# Fitting a nanobody to the surface of TusB

The surface this nanobody covers is made of an exposed loop, neighbouring strands and a helical face. It belongs to the sulfurtransferase complex subunit TusB from a Pseudomonadales bacterium.

Target sequence: MSTLHIINKQLPAQGLSACLRVMRPGDAILLIEDGVYLCATEPIAALPDTVHCHVLQEDLQARGLALPVAADNCQMVNYTGFVTLVCSHSRSLGWC

Starting nanobody: DVQLVESGGGVVQPGGSLRLSCVASGYDFSLMRMGWYRQAPGKEREKVAHIGTDGSTYYADSAKGRFTISRDESKNTVYLQMNSLRPEDTAAYYCRADPPGAIAPYWGQGTLVTVSS

This is the structural model for those sequences.
């Protein structure tokens, strides 16, 4: 059983840390809406190698943001990738 | 599925140069972020260079000033020009592709670079 952790708003560093502490093997993070600011700024670079992080391309574009080319621990997905991501996990959990 | 085929590895003396190539197929090349990683025996795979769809580049400290990543849209190919090679550059070099339609990166099978006197 795997959980997709959806972050749809900017979280303080403590909020992201709380998400990381409850993640299990096979879980992933998906940044959407205002959550995309997390990967366009410094905090996301500290993610462990075992964490699969994704960011919705359309929400970056809507905000005039780009995923930094150095950010290899977070992958940009389009709507097709988003659907695949949702379908590949047993449940979703929102972080607001 | 994305397929990545690396080439250009070989044996070279310290101070020499090599150009690695990675031909990508199975996805729109213009939409993929591309990169080069390397893994020396007994070490973890490490980032060498990345290139975005807009041509922006990133280099690890070990590569800055010596290596150049580039992409050729007409050949669906990403390159790594490696100059002033040192014995510590000896590793298997892997191409990485990040298509936004997928949830995981794709990796090539690697090409071996050996720098020895």
């Amino acid at each position: 059983m795997s959980t997709l952790h959806i972050i749809n708003k900017q979280l303080p560093a403590q909020g992201l840390s709380a998400c990381l502490r409850v993640m299990r093997p096979g879980d992933a993070i998906l940044l959407i809406e205002d959550g995309v600011y997390l990967c366009a700024t410094e905090p996301i670079a500290a993610l462990p190698d075992t964490v699969h992080c994704h960011v919705l391309q359309e929400d970056l574009q809507a905000r005039g943001l780009a995923l930094p080319v150095a950010a290899d621990n977070c992958q940009m997905v389009n709507y097709t990738g988003f659907v695949t991501l949702v379908c590949s996990h047993s449940r979703s959990l929102g972080w607001c | 599925d994305v397929q990545l085929v690396e080439s250009g590895g070989g044996v070279v003396q310290p101070g020499g140069s090599l150009r690695l190539s990675c031909v990508a197929s199975g996805y729109d090349f213009s939409l993929m972020r591309m990169g080069w990683y390397r893994q020396a025996p007994g070490k973890e795979r490490e980032k060498v260079a990345h290139i975005g769809t807009d041509g922006s580049t990133y280099y690890a400290d070990s590569a800055k000033g010596r290596f150049t990543i580039s992409r050729d849209e007409s050949k669906n190919t990403v390159y790594l020009q490696m100059n002033s090679l040192r014995p510590e550059d000896t590793a298997a070099y892997y191409c990485r592709a990040d298509p936004p339609g997928a949830i995981a990166p794709y990796w090539g099978q690697g090409t071996l670079v050996t720098v020895s006197s």

Every binding outcome here is judged from the interface of a predicted structure, so both are computed rather than measured. Numbering runs sequentially along each chain and follows no antibody scheme. Mutations are always in the binder, and each mutant is compared with the template, the best design so far.

## Around target Asn78 and Val69

Q: Binder Pro100, in CDR3, rests against target Val77 and Asn78 and shares a backbone hydrogen bond with Asn78. What would you expect from P100F?

A: Expect weaker binding, probably. The mutant cannot be placed reliably on the target. In this sequence context, losing proline's rigidity may unsettle the loop.

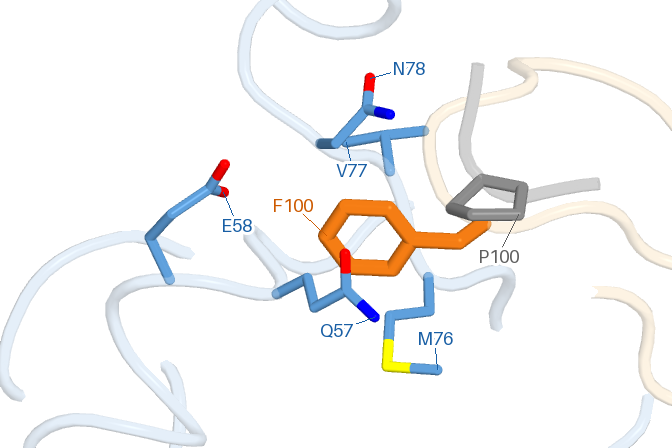
P100F overlaid on the template's pose, with the old side chain gray, the new one orange, and target residues including Gln57, Val77 and Asn78 blue. Here and below, any dashes link polar atoms that lie close in one sampled model; some don't hold up in repeat predictions, and the text doesn't count them.

Q: Binder Tyr27 grazes target Asn78, and binder Thr57 grazes target Val69. Were the binder to carry Y27M and T57R, how would it fare?

A: Likely worse than the template, with no convincing complex predicted. Such faint original contacts do not explain the loss.

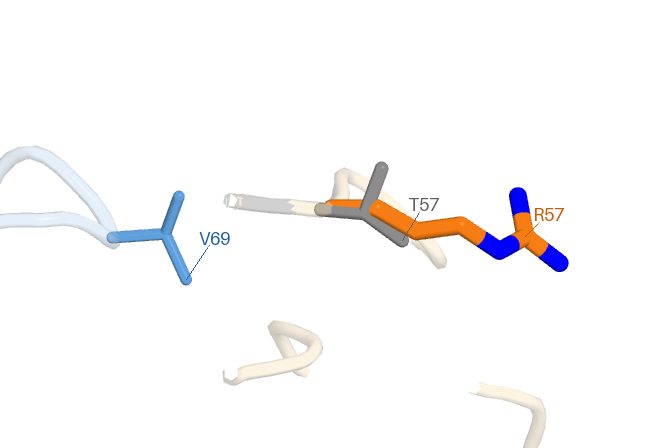
T57R overlaid on the template's pose, beside target Val69.

Q: Binder Arg33 lies against target Leu67 and Val69 and hydrogen-bonds to the backbone of Pro68 and Val69. Binder Ser56 and Thr57 brush target Val69, while Ala102 brushes target Val77. Do R33N, S56M, T57V and A102L leave binding unchanged?

A: No, predicted binding falls sharply, and the placement becomes uncertain. Asparagine may be too short to replace arginine's hydrogen bonds, though any of these mutations could contribute.

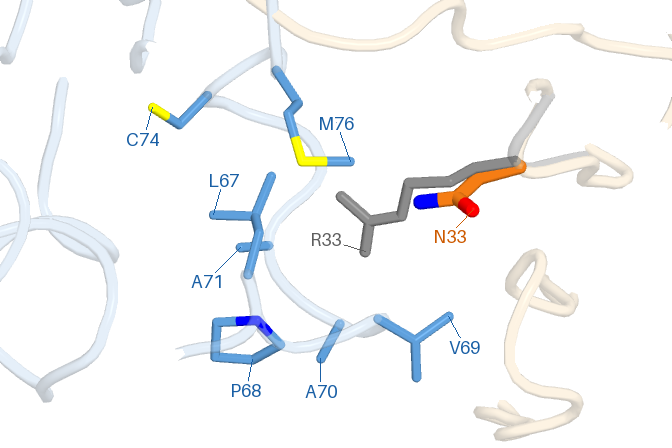
R33N overlaid on the template's pose, along target Leu67 to Ala71.

Q: Binder Tyr58 covers target Val69 and Ala70, and Gly101 skims target Asn78, Thr80 and Gly81. Is binding lower or higher after Y58D and G101N?

A: Lower, by prediction, with no dependable bound arrangement. A charged aspartate plausibly suits that nonpolar patch less than an aromatic ring does, but its effect is not isolated.

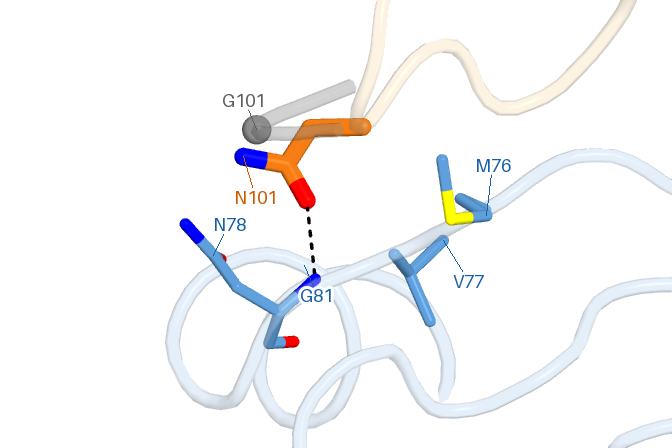
G101N near target Met76, Val77, Asn78 and Gly81.

Q: Binder Tyr58 leans on target Val69 and Ala70, while the binder's Tyr27, Thr57 and Gly101 make only glancing contacts. Is a mutant with Y27N, T57N, Y58Q and G101T expected to keep, gain or lose binding?

A: It is expected to lose a great deal, and no clear pose emerges. Removing the Tyr58 ring may again be part of the cause.

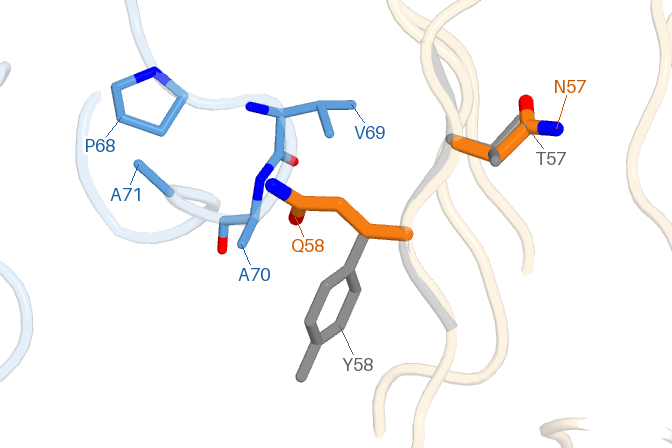
Y58Q and T57N overlaid on the template's pose, beside target Pro68 to Ala71.

Q: Binder Arg33 bonds to the target backbone at Pro68 and Val69, and Ser56 just reaches target Val69. What would you expect from R33M with S56T?

A: Expect much weaker binding, with no trustworthy placement. Methionine is long but its side chain donates no hydrogen bonds, a plausible cause that cannot be separated from S56T.

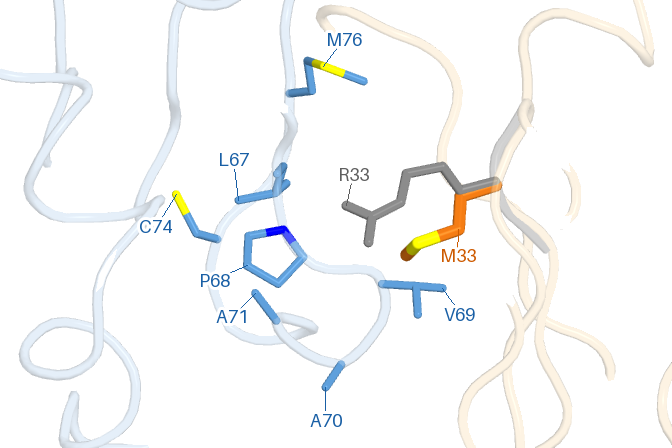
R33M overlaid on the template's pose, near target Leu67, Pro68 and Val69.

## The target's helix and strands

Q: Binder Gly101 only skims target Asn78, Thr80 and Gly81. Were the binder to carry G101D, how would it fare?

A: Likely better than the template, the prediction says, so G101D is carried forward. Asp101 packs against target Thr80, perhaps filling space that glycine leaves empty or restraining the loop. The gain comes although binder Tyr37 stops packing against target Asp72, and binder His50 and Arg96 lose hydrogen bonds to the target backbone.

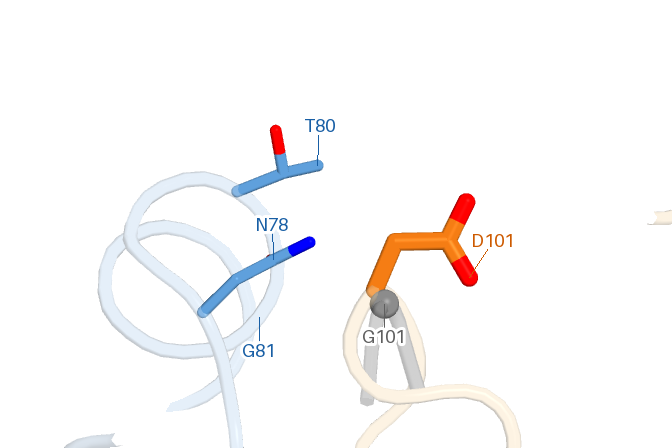
G101D beside target Asn78, Thr80 and Gly81.

Q: Binder Ile103 sits on target Gly81, Thr84 and Leu85, its backbone bonded to target His54. Binder His50 meets target Asp72, while Ile51 and Asp98 graze target Val69 and Gln75, respectively. Do H50F, I51L, D98I and I103F leave binding unchanged?

A: No, computed binding drops steeply, and the complex is poorly defined. Phenylalanine might crowd the helix at binder position 103 or make a poor neighbour for a carboxylate at 50, but the effects are entangled.

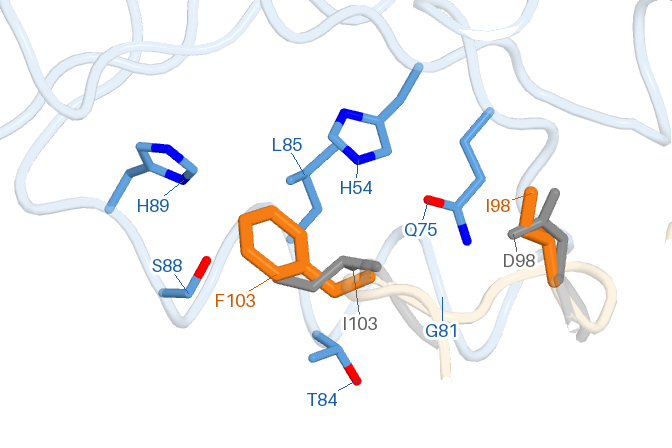
I103F and D98I overlaid on the template's pose, near target His54, Gln75, Thr84 and Leu85.

Q: Binder His50 contacts target Asp72, and Pro100 contacts target Val77 and Asn78. Binder Ser56 and Pro99 brush target Val69 and Gln75, respectively. Is binding lower or higher after H50R, S56D, P99T and P100F?

A: Higher, as modelled, and this mutant becomes the template. Arg50 hydrogen-bonds to the backbone of target Val69 while still meeting Asp72. Asp56 packs against target Val69, and Thr99 stays peripheral. Phe100 keeps the backbone bond and spreads over target Gln57, Met76 and Asn78.

Binder Arg33 also reaches target Met76 and moves a hydrogen bond from Val69 to Leu67, while binder Tyr37 regains its packing. Since P100F alone is unfavourable in the starting design, its effect appears to depend on the surrounding sequence.

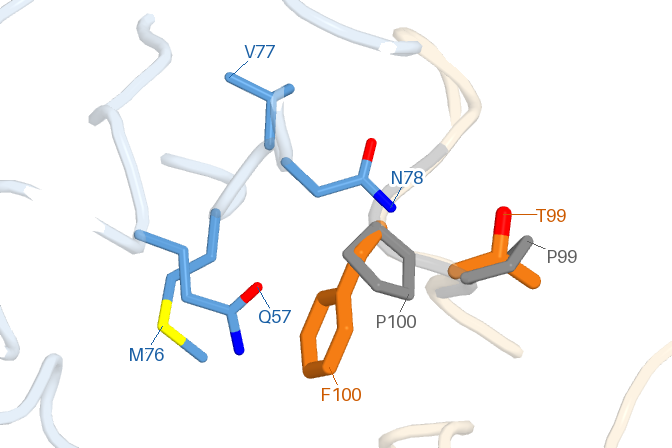
P100F and P99T beside target Gln57, Met76, Val77 and Asn78.

Q: Binder Leu31 has no lasting target contact, and Ala104 grazes target Gln75. Should a mutant with L31D and A104L keep, gain or lose binding?

A: It is predicted to gain, and both mutations join the template. Asp31 still has no consistent partner, and Leu104 only brushes target His52 and Gln75, so the contacts leave the improvement unexplained.

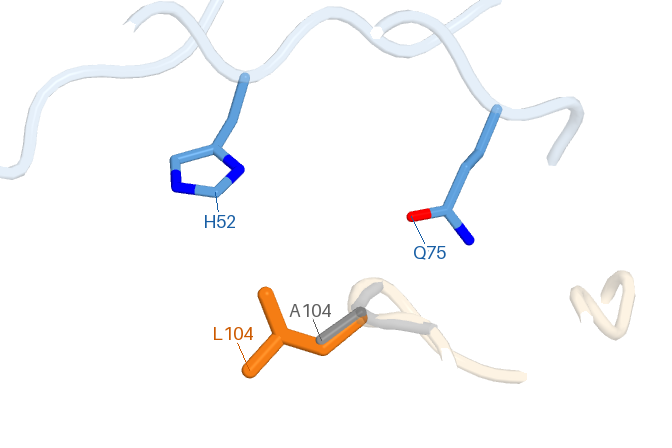
A104L near target His52 and Gln75.

## The target from Leu67 to Met76

Q: Binder Arg33 now bonds to the backbone of target Leu67 and Pro68 and lies against Leu67 and Met76. Binder Tyr58 covers target Ala70. What would you expect from R33S with Y58L?

A: Expect far weaker binding. Leu58 packs against target Val69 and Ala70, but Ser33 loses touch with the target, probably because it is too short. Binder Tyr37, Lys47 and Arg96 also give up contacts with the loop.

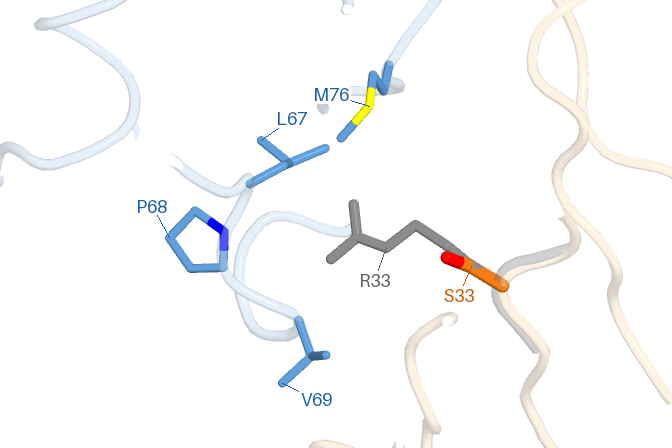
R33S near target Leu67, Pro68, Val69 and Met76.

Q: Binder Asp98 now rests on target Gln75, and Leu104 brushes target His52 and Gln75. Were the binder to carry D98I and L104Q, how would it fare?

A: Likely far worse, according to the prediction. Both positions keep their contacts, and the backbone of binder Ala102 gains a bond to target Gln75. However, binder Tyr37 and Arg96 stop packing against target Asp72, and Lys47 loses its bond to target Ala70, suggesting an indirect disturbance.

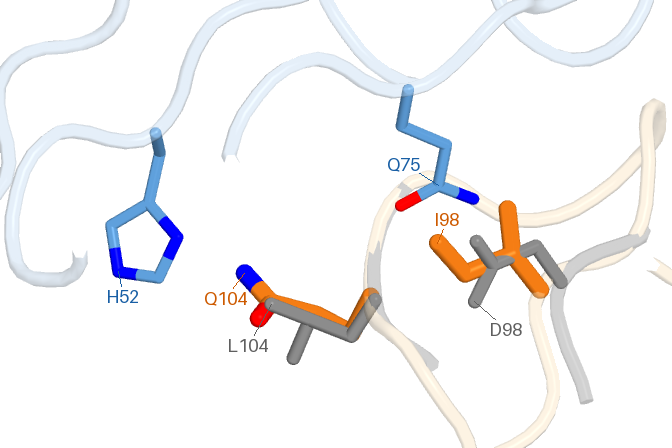
D98I and L104Q beside target His52 and Gln75.

Q: Binder Arg50 engages target Val69 and Asp72. Binder Asp98 and Asp101 rest on target Gln75 and Thr80, respectively, and Leu104 skims target His52 and Gln75. Do R50H, D98N, D101N and L104P leave binding unchanged?

A: No, predicted binding goes down. His50 keeps the bond to target Val69, both asparagines add hydrogen bonds to the target backbone, and new salt bridges form elsewhere. Yet binder Arg33 leaves target Met76, and binder Tyr37 releases target Asp72. Extra polar contacts, which must compete with water, may not repay those losses.

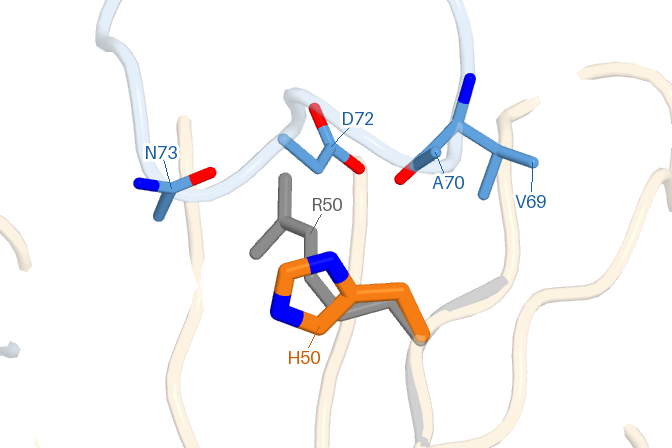
R50H near target Val69, Asp72 and Asn73, with the template overlaid on the mutant's pose.

Q: Binder Arg33 contacts target Leu67, Pro68 and Met76, Tyr58 covers target Ala70, and Ile51 and Asp56 now lightly touch target Val69. Is binding lower or higher after R33Y, I51G, D56F and Y58V?

A: Much lower in the prediction, with no reliable pose. Tyrosine probably cannot copy arginine's bonding, and glycine may loosen CDR2, though neither is tested alone.

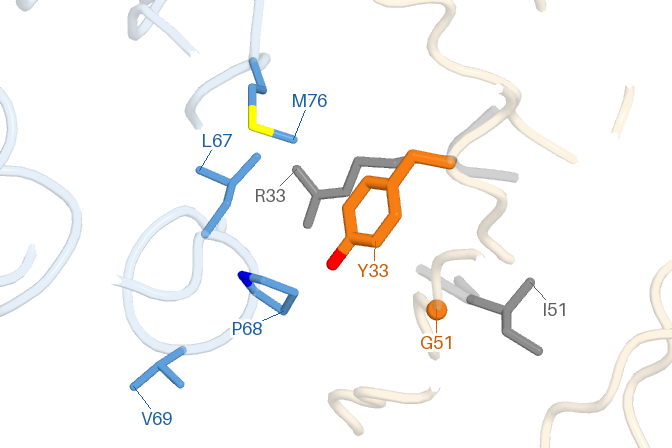
R33Y and I51G near target Leu67, Pro68, Val69 and Met76.

Q: Binder Arg33 bonds to the backbone of target Leu67 and Pro68 and touches Met76. Is R33K expected to keep, gain or lose binding?

A: It is expected to lose heavily. Lys33 bonds to the backbone of target Pro68, Val69 and Ala71 and rests on Val69, leaving Leu67 and Met76 behind. Because the charge is preserved, this single mutation suggests that arginine's reach and flat guanidinium group are what matter.

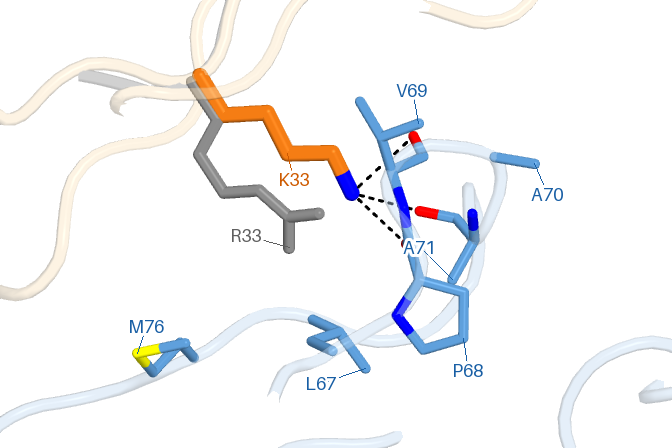
R33K beside target Leu67 to Ala71 and Met76.

## Beside target Thr80 and Val69

Q: Binder Asp101 packs against target Thr80. What would you expect from D101G?

A: Expect weaker binding, probably. Glycine again only skims target Asn78, Thr80 and Gly81, supporting the idea that aspartate's side chain helps in this template too.

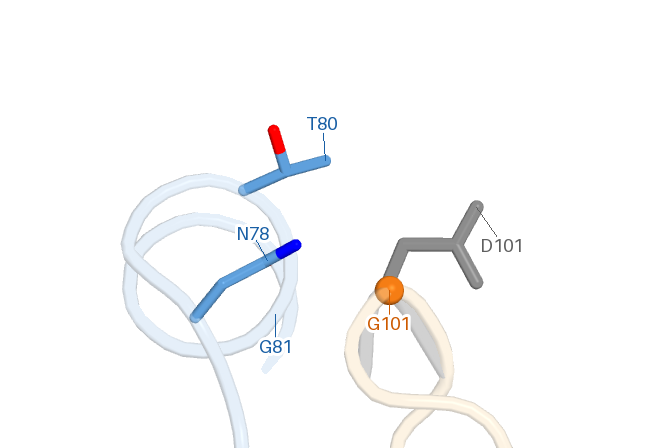
D101G beside target Asn78, Thr80 and Gly81.

Q: Binder Thr57 grazes target Val69. Were the binder to carry T57M, how would it fare?

A: Predicted binding is about on par with the template, which stays as it is. Binder Arg33 and Asp56 gain packing against target Val69, but Met57 itself only grazes it, as might be expected at the rim.

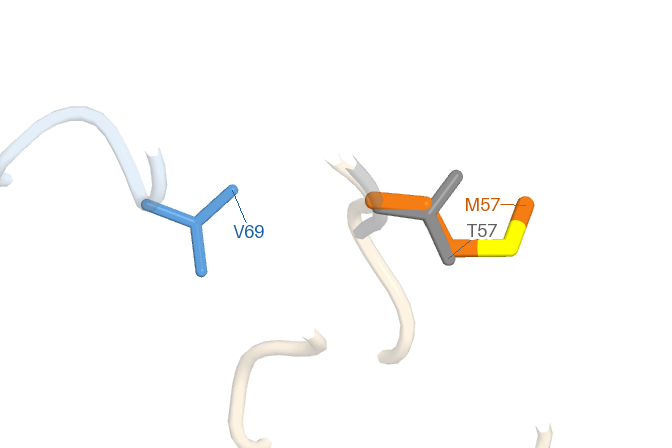
T57M beside target Val69.

## The whole interface

The best design carries L31D, H50R, S56D, P99T, P100F, G101D and A104L. Its predicted binding is far better than that of the starting nanobody, and its interface is modelled with moderate confidence.

Final nanobody: DVQLVESGGGVVQPGGSLRLSCVASGYDFSDMRMGWYRQAPGKEREKVARIGTDGDTYYADSAKGRFTISRDESKNTVYLQMNSLRPEDTAAYYCRADTFDAILPYWGQGTLVTVSS

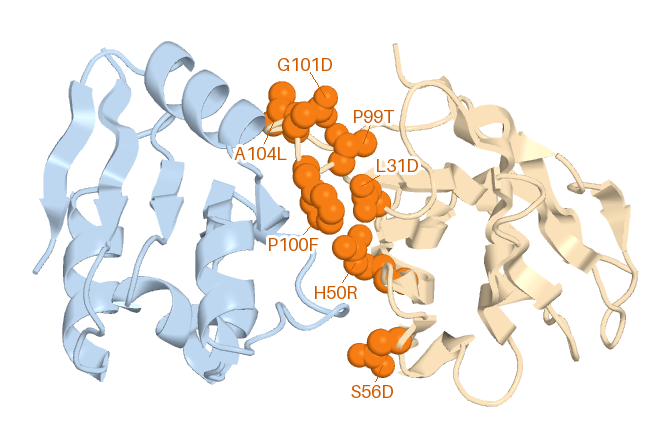
The final complex, with the target pale blue, the binder pale orange, and side chains that differ from the start as orange spheres.

Along the target loop, the predictions favor hydrogen-bond donors that reach exposed backbone. Binder Arg33 is the clearest case: every mutant replacing it fares far worse, even with lysine. Binder Tyr37, Lys47, Arg50 and Arg96 surround target Asp72 with polar and positive groups, with Lys47 and Arg96 forming salt bridges. Binder Tyr58 covers target Ala70, although its contribution is never isolated.

Across the strands and helix, the predictions favor binder Asp101 over glycine beside target Thr80. The best model also places aliphatic Ile103 against target His54, Thr84 and Leu85, and aromatic Phe100 against target Gln57, Met76 and Asn78. The predictions argue against replacing binder Arg33, introducing P100F alone into the starting design, or trading the contacts around target Asp72 for hydrogen bonds elsewhere.